A tyrosine sits in a loop near the N-terminus of this target, a BrnT family toxin, between two strands and not far from a pair of phenylalanines on a helix. A 122-residue nanobody was edited against this surface. Each mutant was built on and compared with the parent, meaning the best design up to that point. Nothing was measured at the bench: all structures and changes in binding were computed.

Target sequence: MKVETTLYGIRFEWDSEKAATNLRKHGVSFEIAREAFFDPFVRVVEASGENEARDALIGMTREGRLLFVVHIEHTDEIFRLISARPATVAERRLYEDG

Starting nanobody: QVQLQESGGGLVQAGGSLRLSCAASGTGFRIIVMGWYRQAPGKERELVASILRNGLTLYADSVKGRFTISRDNAKNTVYLQMNSLKPEDTAVYYCAVYASYEDDPGVVYEYWGQGTQVTVSS

In silico complex, binder last:
Amino acid sequence: MKVETTLYGIRFEWDSEKAATNLRKHGVSFEIAREAFFDPFVRVVEASGENEARDALIGMTREGRLLFVVHIEHTDEIFRLISARPATVAERRLYEDG
Amino acid sequence: QVQLQESGGGLVQAGGSLRLSCAASGTGFRIIVMGWYRQAPGKERELVASILRNGLTLYADSVKGRFTISRDNAKNTVYLQMNSLKPEDTAVYYCAVYASYEDDPGVVYEYWGQGTQVTVSS
Repeated sequence: MKVETTLYGIRFEWDSEKAATNLRKHGVSFEIAREAFFDPFVRVVEASGENEARDALIGMTREGRLLFVVHIEHTDEIFRLISARPATVAERRLYEDG
Repeated sequence: QVQLQESGGGLVQAGGSLRLSCAASGTGFRIIVMGWYRQAPGKERELVASILRNGLTLYADSVKGRFTISRDNAKNTVYLQMNSLKPEDTAVYYCAVYASYEDDPGVVYEYWGQGTQVTVSS
């Protein structure tokens, strides 16, 4: 089932079953994952293959969790969340190296 | 209190260009998201473009490739460069700002401009 939400005027969408699976596997809700998009120090990392527009970011939530978030800029002004998890040590170093 | 001042609208021929500006004034706030919305007569207001403070952008499909949103952090100003304008772009354009205050950063406020008319003649 598709969930659509808005945070600070920015639209996000995701599949509710994928969100539930992500929460069980990684301890990260997609509601919290949206916050990483607003981190002023976010690191955007290319994650797409030849036929995909998938991107990833490394960003901090408001409560200080550093996340790795895979997403797609879906058609017409919406971000689709695919997965979200805590950043690895290597990803934290990439984020901190600026 | 954040106040928004929009400018740059007007009448233009199809194929022409306009640049909209929206300046946010006030003290003690931090802008999180700035954006442009538009409303044509008899239609609902729709997002045109948004820019997050980290530079991420979103565009309506109908304007991709023709419009560019940008921001000047020193001036707290957002711009919308509108190229290759079409009669369908005729609308009132509204600036929207999401901001928090430094002494209560957990609460985010939504501010809107008064709107500026853009008219594209064929």

Residues are numbered sequentially along each chain, not by an antibody scheme, and edits always refer to the nanobody.

The first mutant was R30S/L58I, in CDR1 and CDR2. The starting design had no reliable placement on the target, so neither old residue had contacts to assign. Predicted affinity was higher, and the mutant became the parent. I58 lay against target E77, I78 and F79, while S30 made no lasting contact. The branched side chain may have suited that strand, or removing the arginine may have helped; the two effects could not be separated.

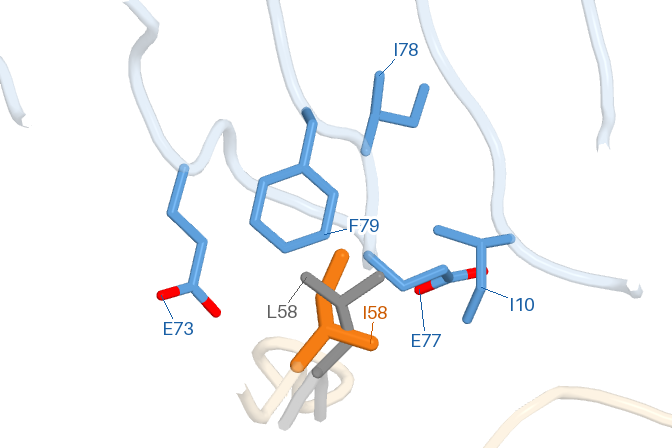
L58I beside target E77, I78 and F79, with the old side chain in gray, the new one in orange and target residues in blue. Only one of the repeated predictions is pictured each time, with dashes for its possible hydrogen bonds; the text goes by what most predictions agree on, which may be fewer bonds.

R53K/Y59I changed CDR2, where R53 rested on target P40 and Y59 grazed target E73 and E77. Predicted binding was essentially unchanged, and the parent stayed. K53 still met P40, I59 brushed E77, and the nanobody's A60 gained contact with E77. Lysine's long carbon chain could presumably cover the proline much as arginine's had.

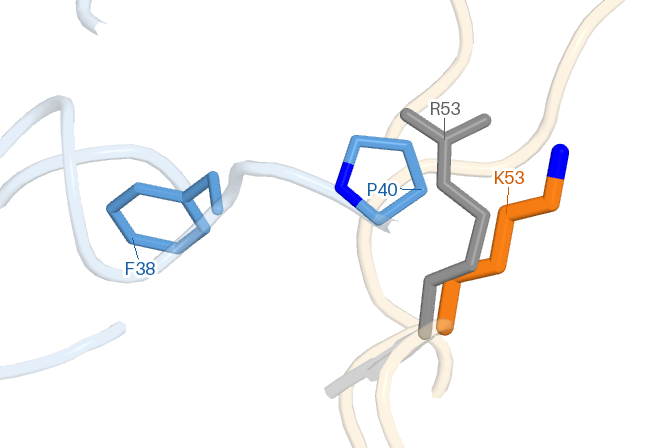
R53K with target F38 and P40.

V33F/I58K replaced a CDR1 valine that touched target I10 and F38, and the isoleucine on target E77, I78 and F79. The result was a large predicted loss, with no dependable pose, and the mutant was dropped. Phenylalanine may have crowded the valine's space, and lysine may have been a poor partner for F79 despite the nearby glutamate.

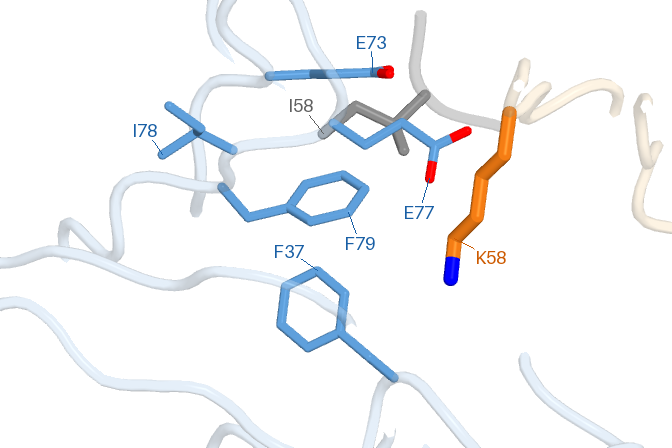
I58K with target E73, E77, I78 and F79.

In Y59T/Y98L, the first tyrosine had only skimmed target E73 and E77, while the second, in CDR3, lay on target Y8 and G9. Predicted affinity was far lower, and neither edit was kept. The complex could no longer be modelled with confidence. Since position 59 had already accepted isoleucine, the likelier cause was the loss of the flat ring at 98.

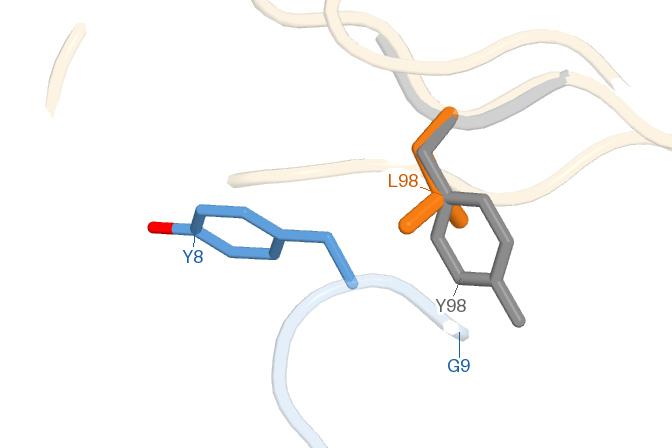
Y98L, laid onto the parent's pose, with target Y8 and G9.

I58L/G106D restored leucine at the contact with target E77, I78 and F79, and replaced a CDR3 glycine that just reached target R62. The pair made no real difference to predicted binding and was set aside. L58 kept the same partners, and D106 formed a salt bridge with R62. The nanobody's R53 also hydrogen-bonded to the backbone of target F38, and its L56 met target F37. These additions brought no net benefit, perhaps partly because an exposed salt bridge competes with water.

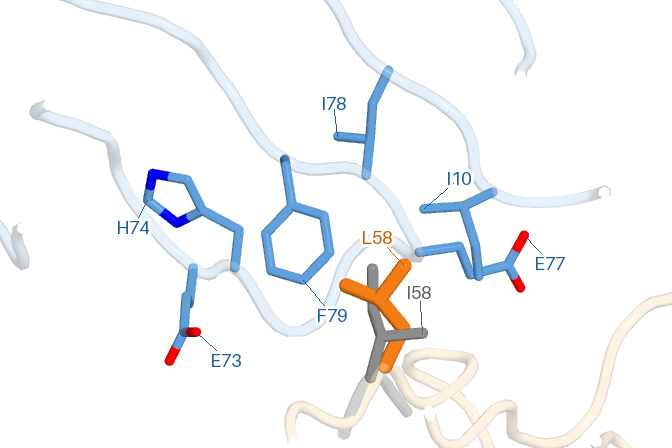
I58L with target I10, E77, I78 and F79.

L52W/P105Y put aromatic rings in place of a CDR2 leucine nestled against target I10, F37 and F38 and a CDR3 proline at the edge of target R62. This was predicted to diminish binding sharply, so the parent stood. No clear pose remained. Tryptophan was plausibly too large for the hydrophobic patch, though losing the proline could also have reshaped CDR3.

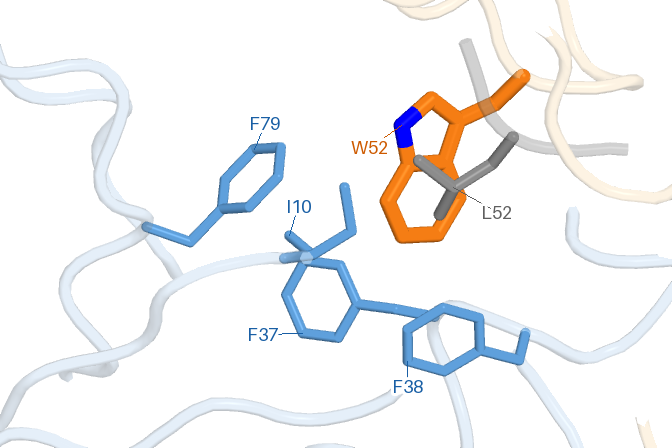
L52W with target I10, F37, F38 and F79.

N54K/I58Y came next. N54, in CDR2, hydrogen-bonded to the backbone of target F37 and D39 and touched P40 and V42, while I58 sat on target E77, I78 and F79. Predicted affinity was lower, and the mutant was discarded. Its placement was uncertain, leaving only the inference that one or both larger side chains did not fit.

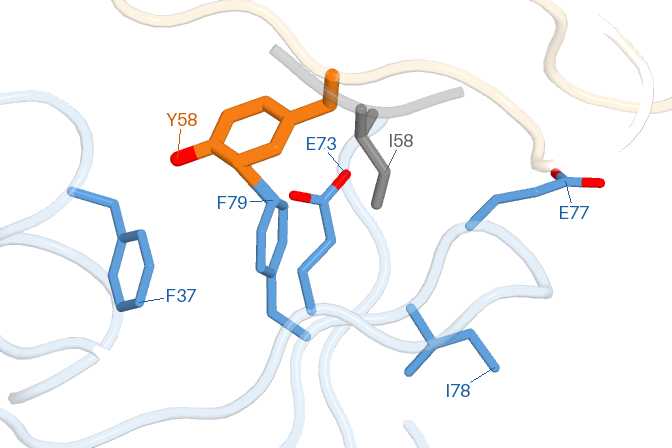
I58Y with target E73, E77, I78 and F79.

Y98W, a single edit, enlarged the ring lying on target Y8 and G9. It gave a predicted gain and was carried forward. W98 touched the same residues, and the nanobody's R53 gained a hydrogen bond to the backbone of target F38. Glycine leaves the backbone exposed, so a broad, flat indole probably covered this loop better than tyrosine did, which would also fit the result with leucine.

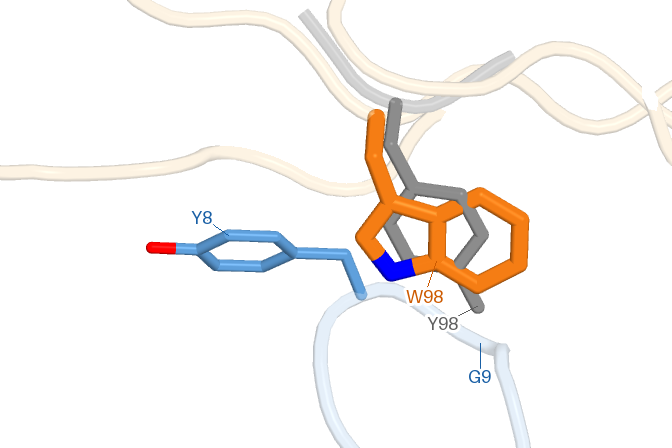
Y98W with target Y8 and G9.

V33W/Y59S altered the valine on target I10 and F38 and the tyrosine that glanced off target E73 and E77. A large predicted loss followed, and the parent was retained. The nanobody had no settled position. As with phenylalanine, bulk at 33 was a likely problem, although a small polar residue at 59 had now also appeared in two poor mutants.

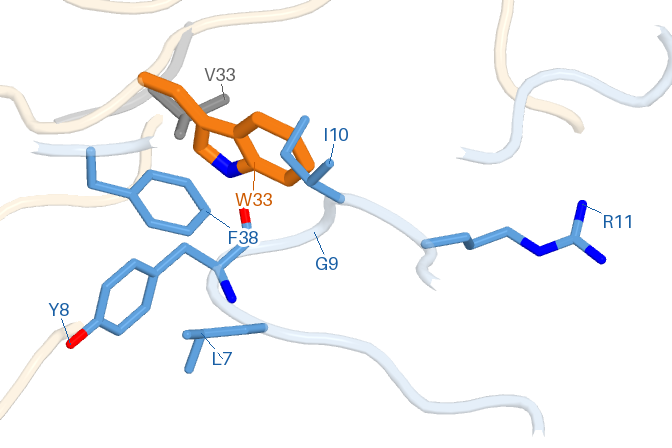
V33W, laid onto the parent's pose, with target Y8, G9, I10 and F38.

V107S/V108E made two CDR3 valines polar. V107 had no persistent contact, and V108 leaned on target Y8. The pair was predicted to boost binding and became the parent. S107 hydrogen-bonded to Y8 through its own backbone, while E108 both lay against Y8 and hydrogen-bonded to that residue's backbone. The nanobody's V33 now reached Y8 too. Glutamate seemed well suited, offering carbons for the ring and a carboxylate for the main chain, but neither edit was tested alone.

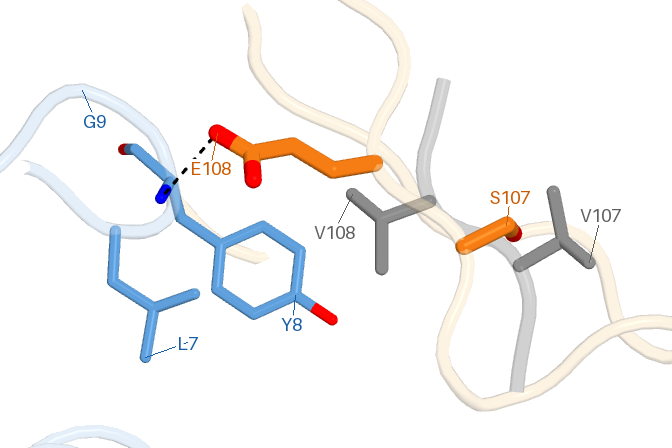
V108E and V107S with target L7, Y8 and G9.

V33S/L52F changed the valine touching target Y8, I10 and F38 together with the leucine touching target I10, F37 and F38. Predicted affinity was much lower, and the edits were abandoned. No trustworthy pose emerged. Serine may have stripped hydrophobic surface from the middle of the interface, and phenylalanine may have overfilled the neighboring space.

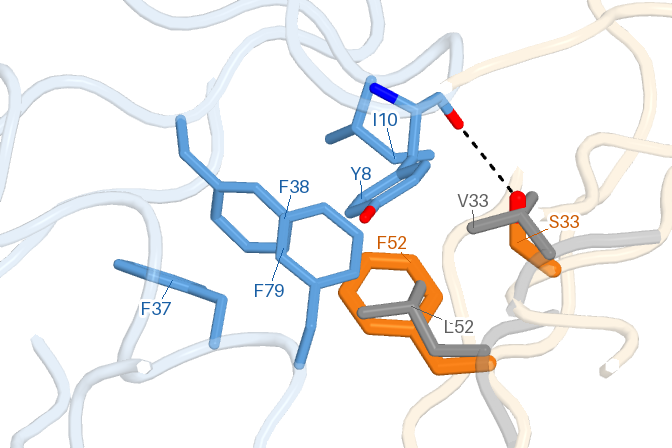
L52F and V33S with target Y8, I10, F37 and F38.

S50D replaced a CDR2 serine that made only faint contact with target I10. On its own it was predicted to diminish binding severely, and it was not kept. The pose became unreliable. A carboxylate shut away from water beside an isoleucine would be costly, so the light contact probably understated how enclosed this position was.

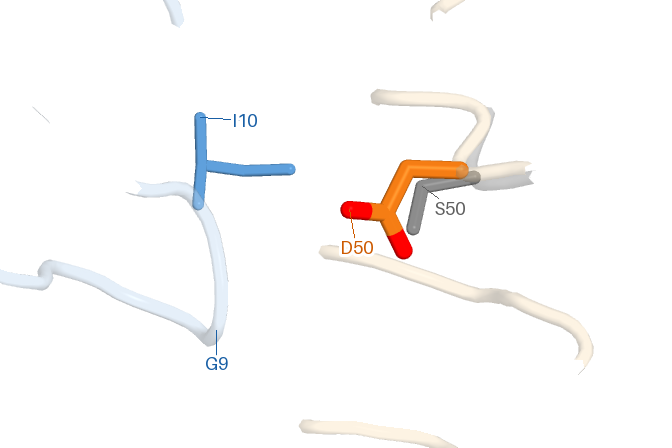
S50D, laid onto the parent's pose, with target G9 and I10.

V33A/E108G trimmed the valine on target Y8, I10 and F38 and the glutamate that touched Y8 and bonded to its backbone. The predicted loss was large, and the parent remained. The mutant could not be placed with any certainty. Both edits removed atoms that had met Y8, and glycine may also have loosened CDR3.

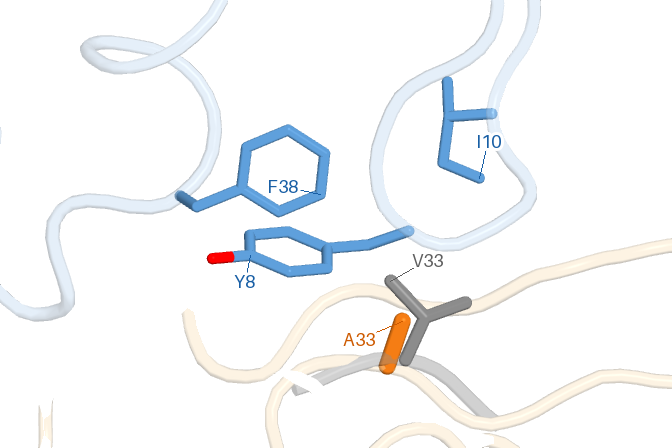
V33A with target Y8, I10 and F38.

N54S/Y101S shortened the asparagine that bonded to the backbone of target F37 and D39 and touched P40 and V42, along with a CDR3 tyrosine that had no stable contact. Predicted affinity was higher, making this the new parent. S54 kept only the contact with P40, and S101 stayed clear of the target. The contacts did not explain the gain, but the asparagine's hydrogen bonds were evidently dispensable here.

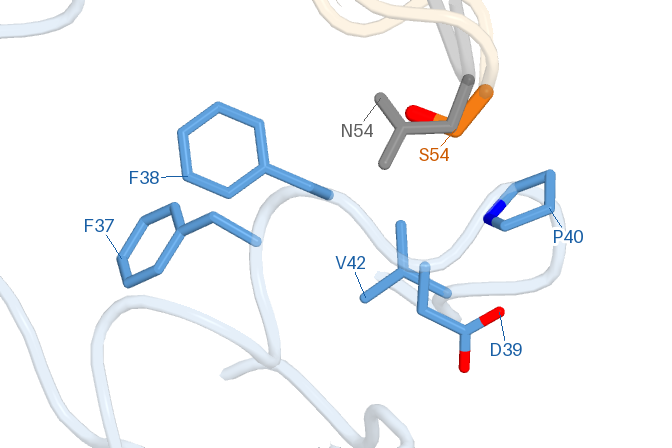
N54S with target F37, D39, P40 and V42.

S107M replaced the serine whose backbone bonded to target Y8. Predicted binding held level, and the serine stayed. M107 had no steady contact, so that hydrogen bond appeared to matter little. In hindsight, this pointed to E108 as the likelier source of the predicted gain from V107S/V108E.

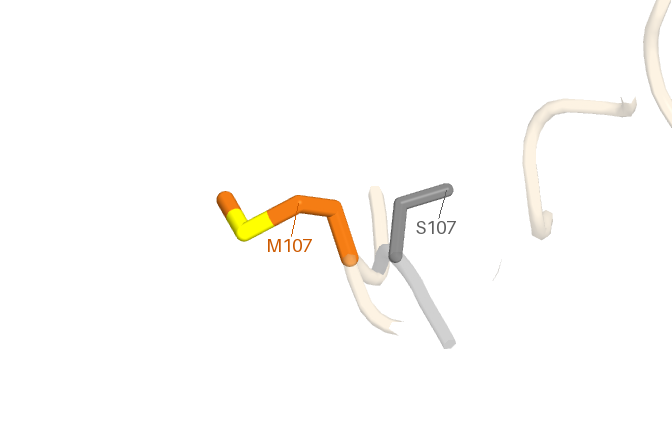
S107M, with no target residue close enough to be drawn.

I58L/S100P changed the isoleucine, by now against target I10, E77 and F79, and a CDR3 serine resting on target Y8. This brought a predicted loss and was not adopted. L58 kept those partners and added E73, and P100 still touched Y8, but the nanobody's S107 lost its bond to Y8. Leucine at 58 and the loss of that bond had each been tolerated before, so a proline constraining the loop was the more probable cause.

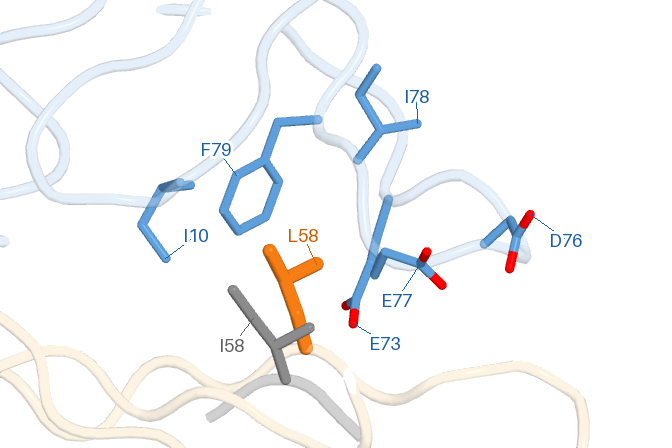
I58L with target I10, E73, E77 and F79.

L52I/E108V edited the leucine on target I10, F37 and F38 and the glutamate that lay on target Y8 and bonded to its backbone. Predicted affinity was far lower, so the parent was kept. I52 no longer reached F37, and V108 touched Y8 without the hydrogen bond. The nanobody's V33 and S107 also lost Y8. Its S54 left target P40 for V42 and a bond to the F37 backbone, and its L56 met F37. These shifts suggested a less favorable seating, to which either edit could have contributed.

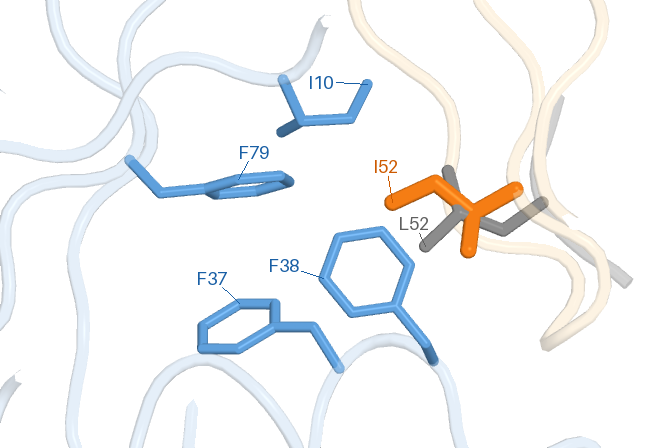
L52I with target I10, F37, F38 and F79.

I58L/Y59F changed the isoleucine on target I10, E77 and F79 and the adjacent tyrosine, which no longer had a steady contact. Predicted affinity was about the same, and the parent was left as it was. L58 added target E73 to the existing contacts, and F59 skimmed E73 and E77. Leucine and isoleucine again looked interchangeable, hinting that R30S had mattered in the first mutant.

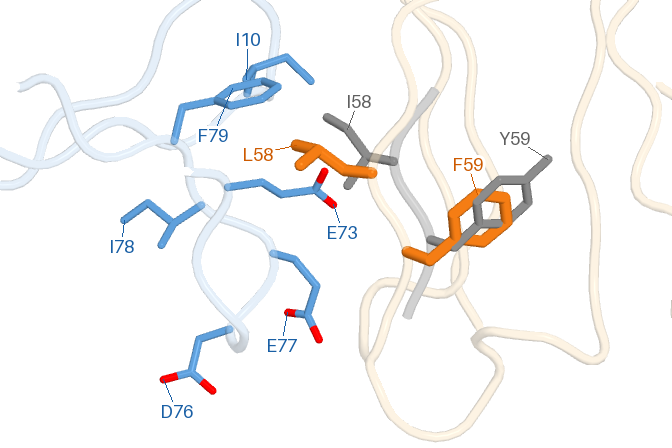
I58L and Y59F with target I10, E73, E77 and F79.

The best design overall carried R30S/N54S/L58I/Y98W/Y101S/V107S/V108E. It had a confidently modelled interface and far higher predicted affinity than the start.

Final nanobody: QVQLQESGGGLVQAGGSLRLSCAASGTGFSIIVMGWYRQAPGKERELVASILRSGLTIYADSVKGRFTISRDNAKNTVYLQMNSLKPEDTAVYYCAVWASSEDDPGSEYEYWGQGTQVTVSS

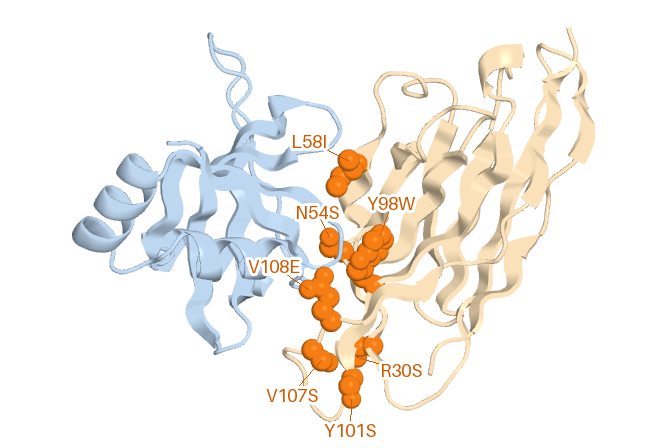
The final complex, with the target in pale blue, the nanobody in pale orange and side chains that differ from the start as orange spheres.

The predictions favored a binder that surrounded target Y8 and covered the hydrophobic patch of I10, F37, F38 and F79. On the Y8 and G9 loop, they favored a broad aromatic at nanobody position 98, best of all tryptophan, and a glutamate at 108 able to bond to the backbone, with I32, S100 and the backbone of P105 also meeting Y8. On the patch, they favored medium aliphatic side chains: valine at 33, leucine at 52, and isoleucine or leucine at 58. Near target P40, arginine or lysine served at 53 and a small serine at 54.

The clearest thing to avoid was aspartate at 50. Mutants with larger or smaller residues at 33, aromatics or isoleucine at 52, lysine or tyrosine at 58, serine or threonine at 59, or proline at 100 also had lower predicted affinity, though each carried a second edit. Position 107 was permissive, and a salt bridge to target R62 brought no evident reward. The nanobody's framework D61 remained close to the like charge of target D76, a possible repulsion that was never tested.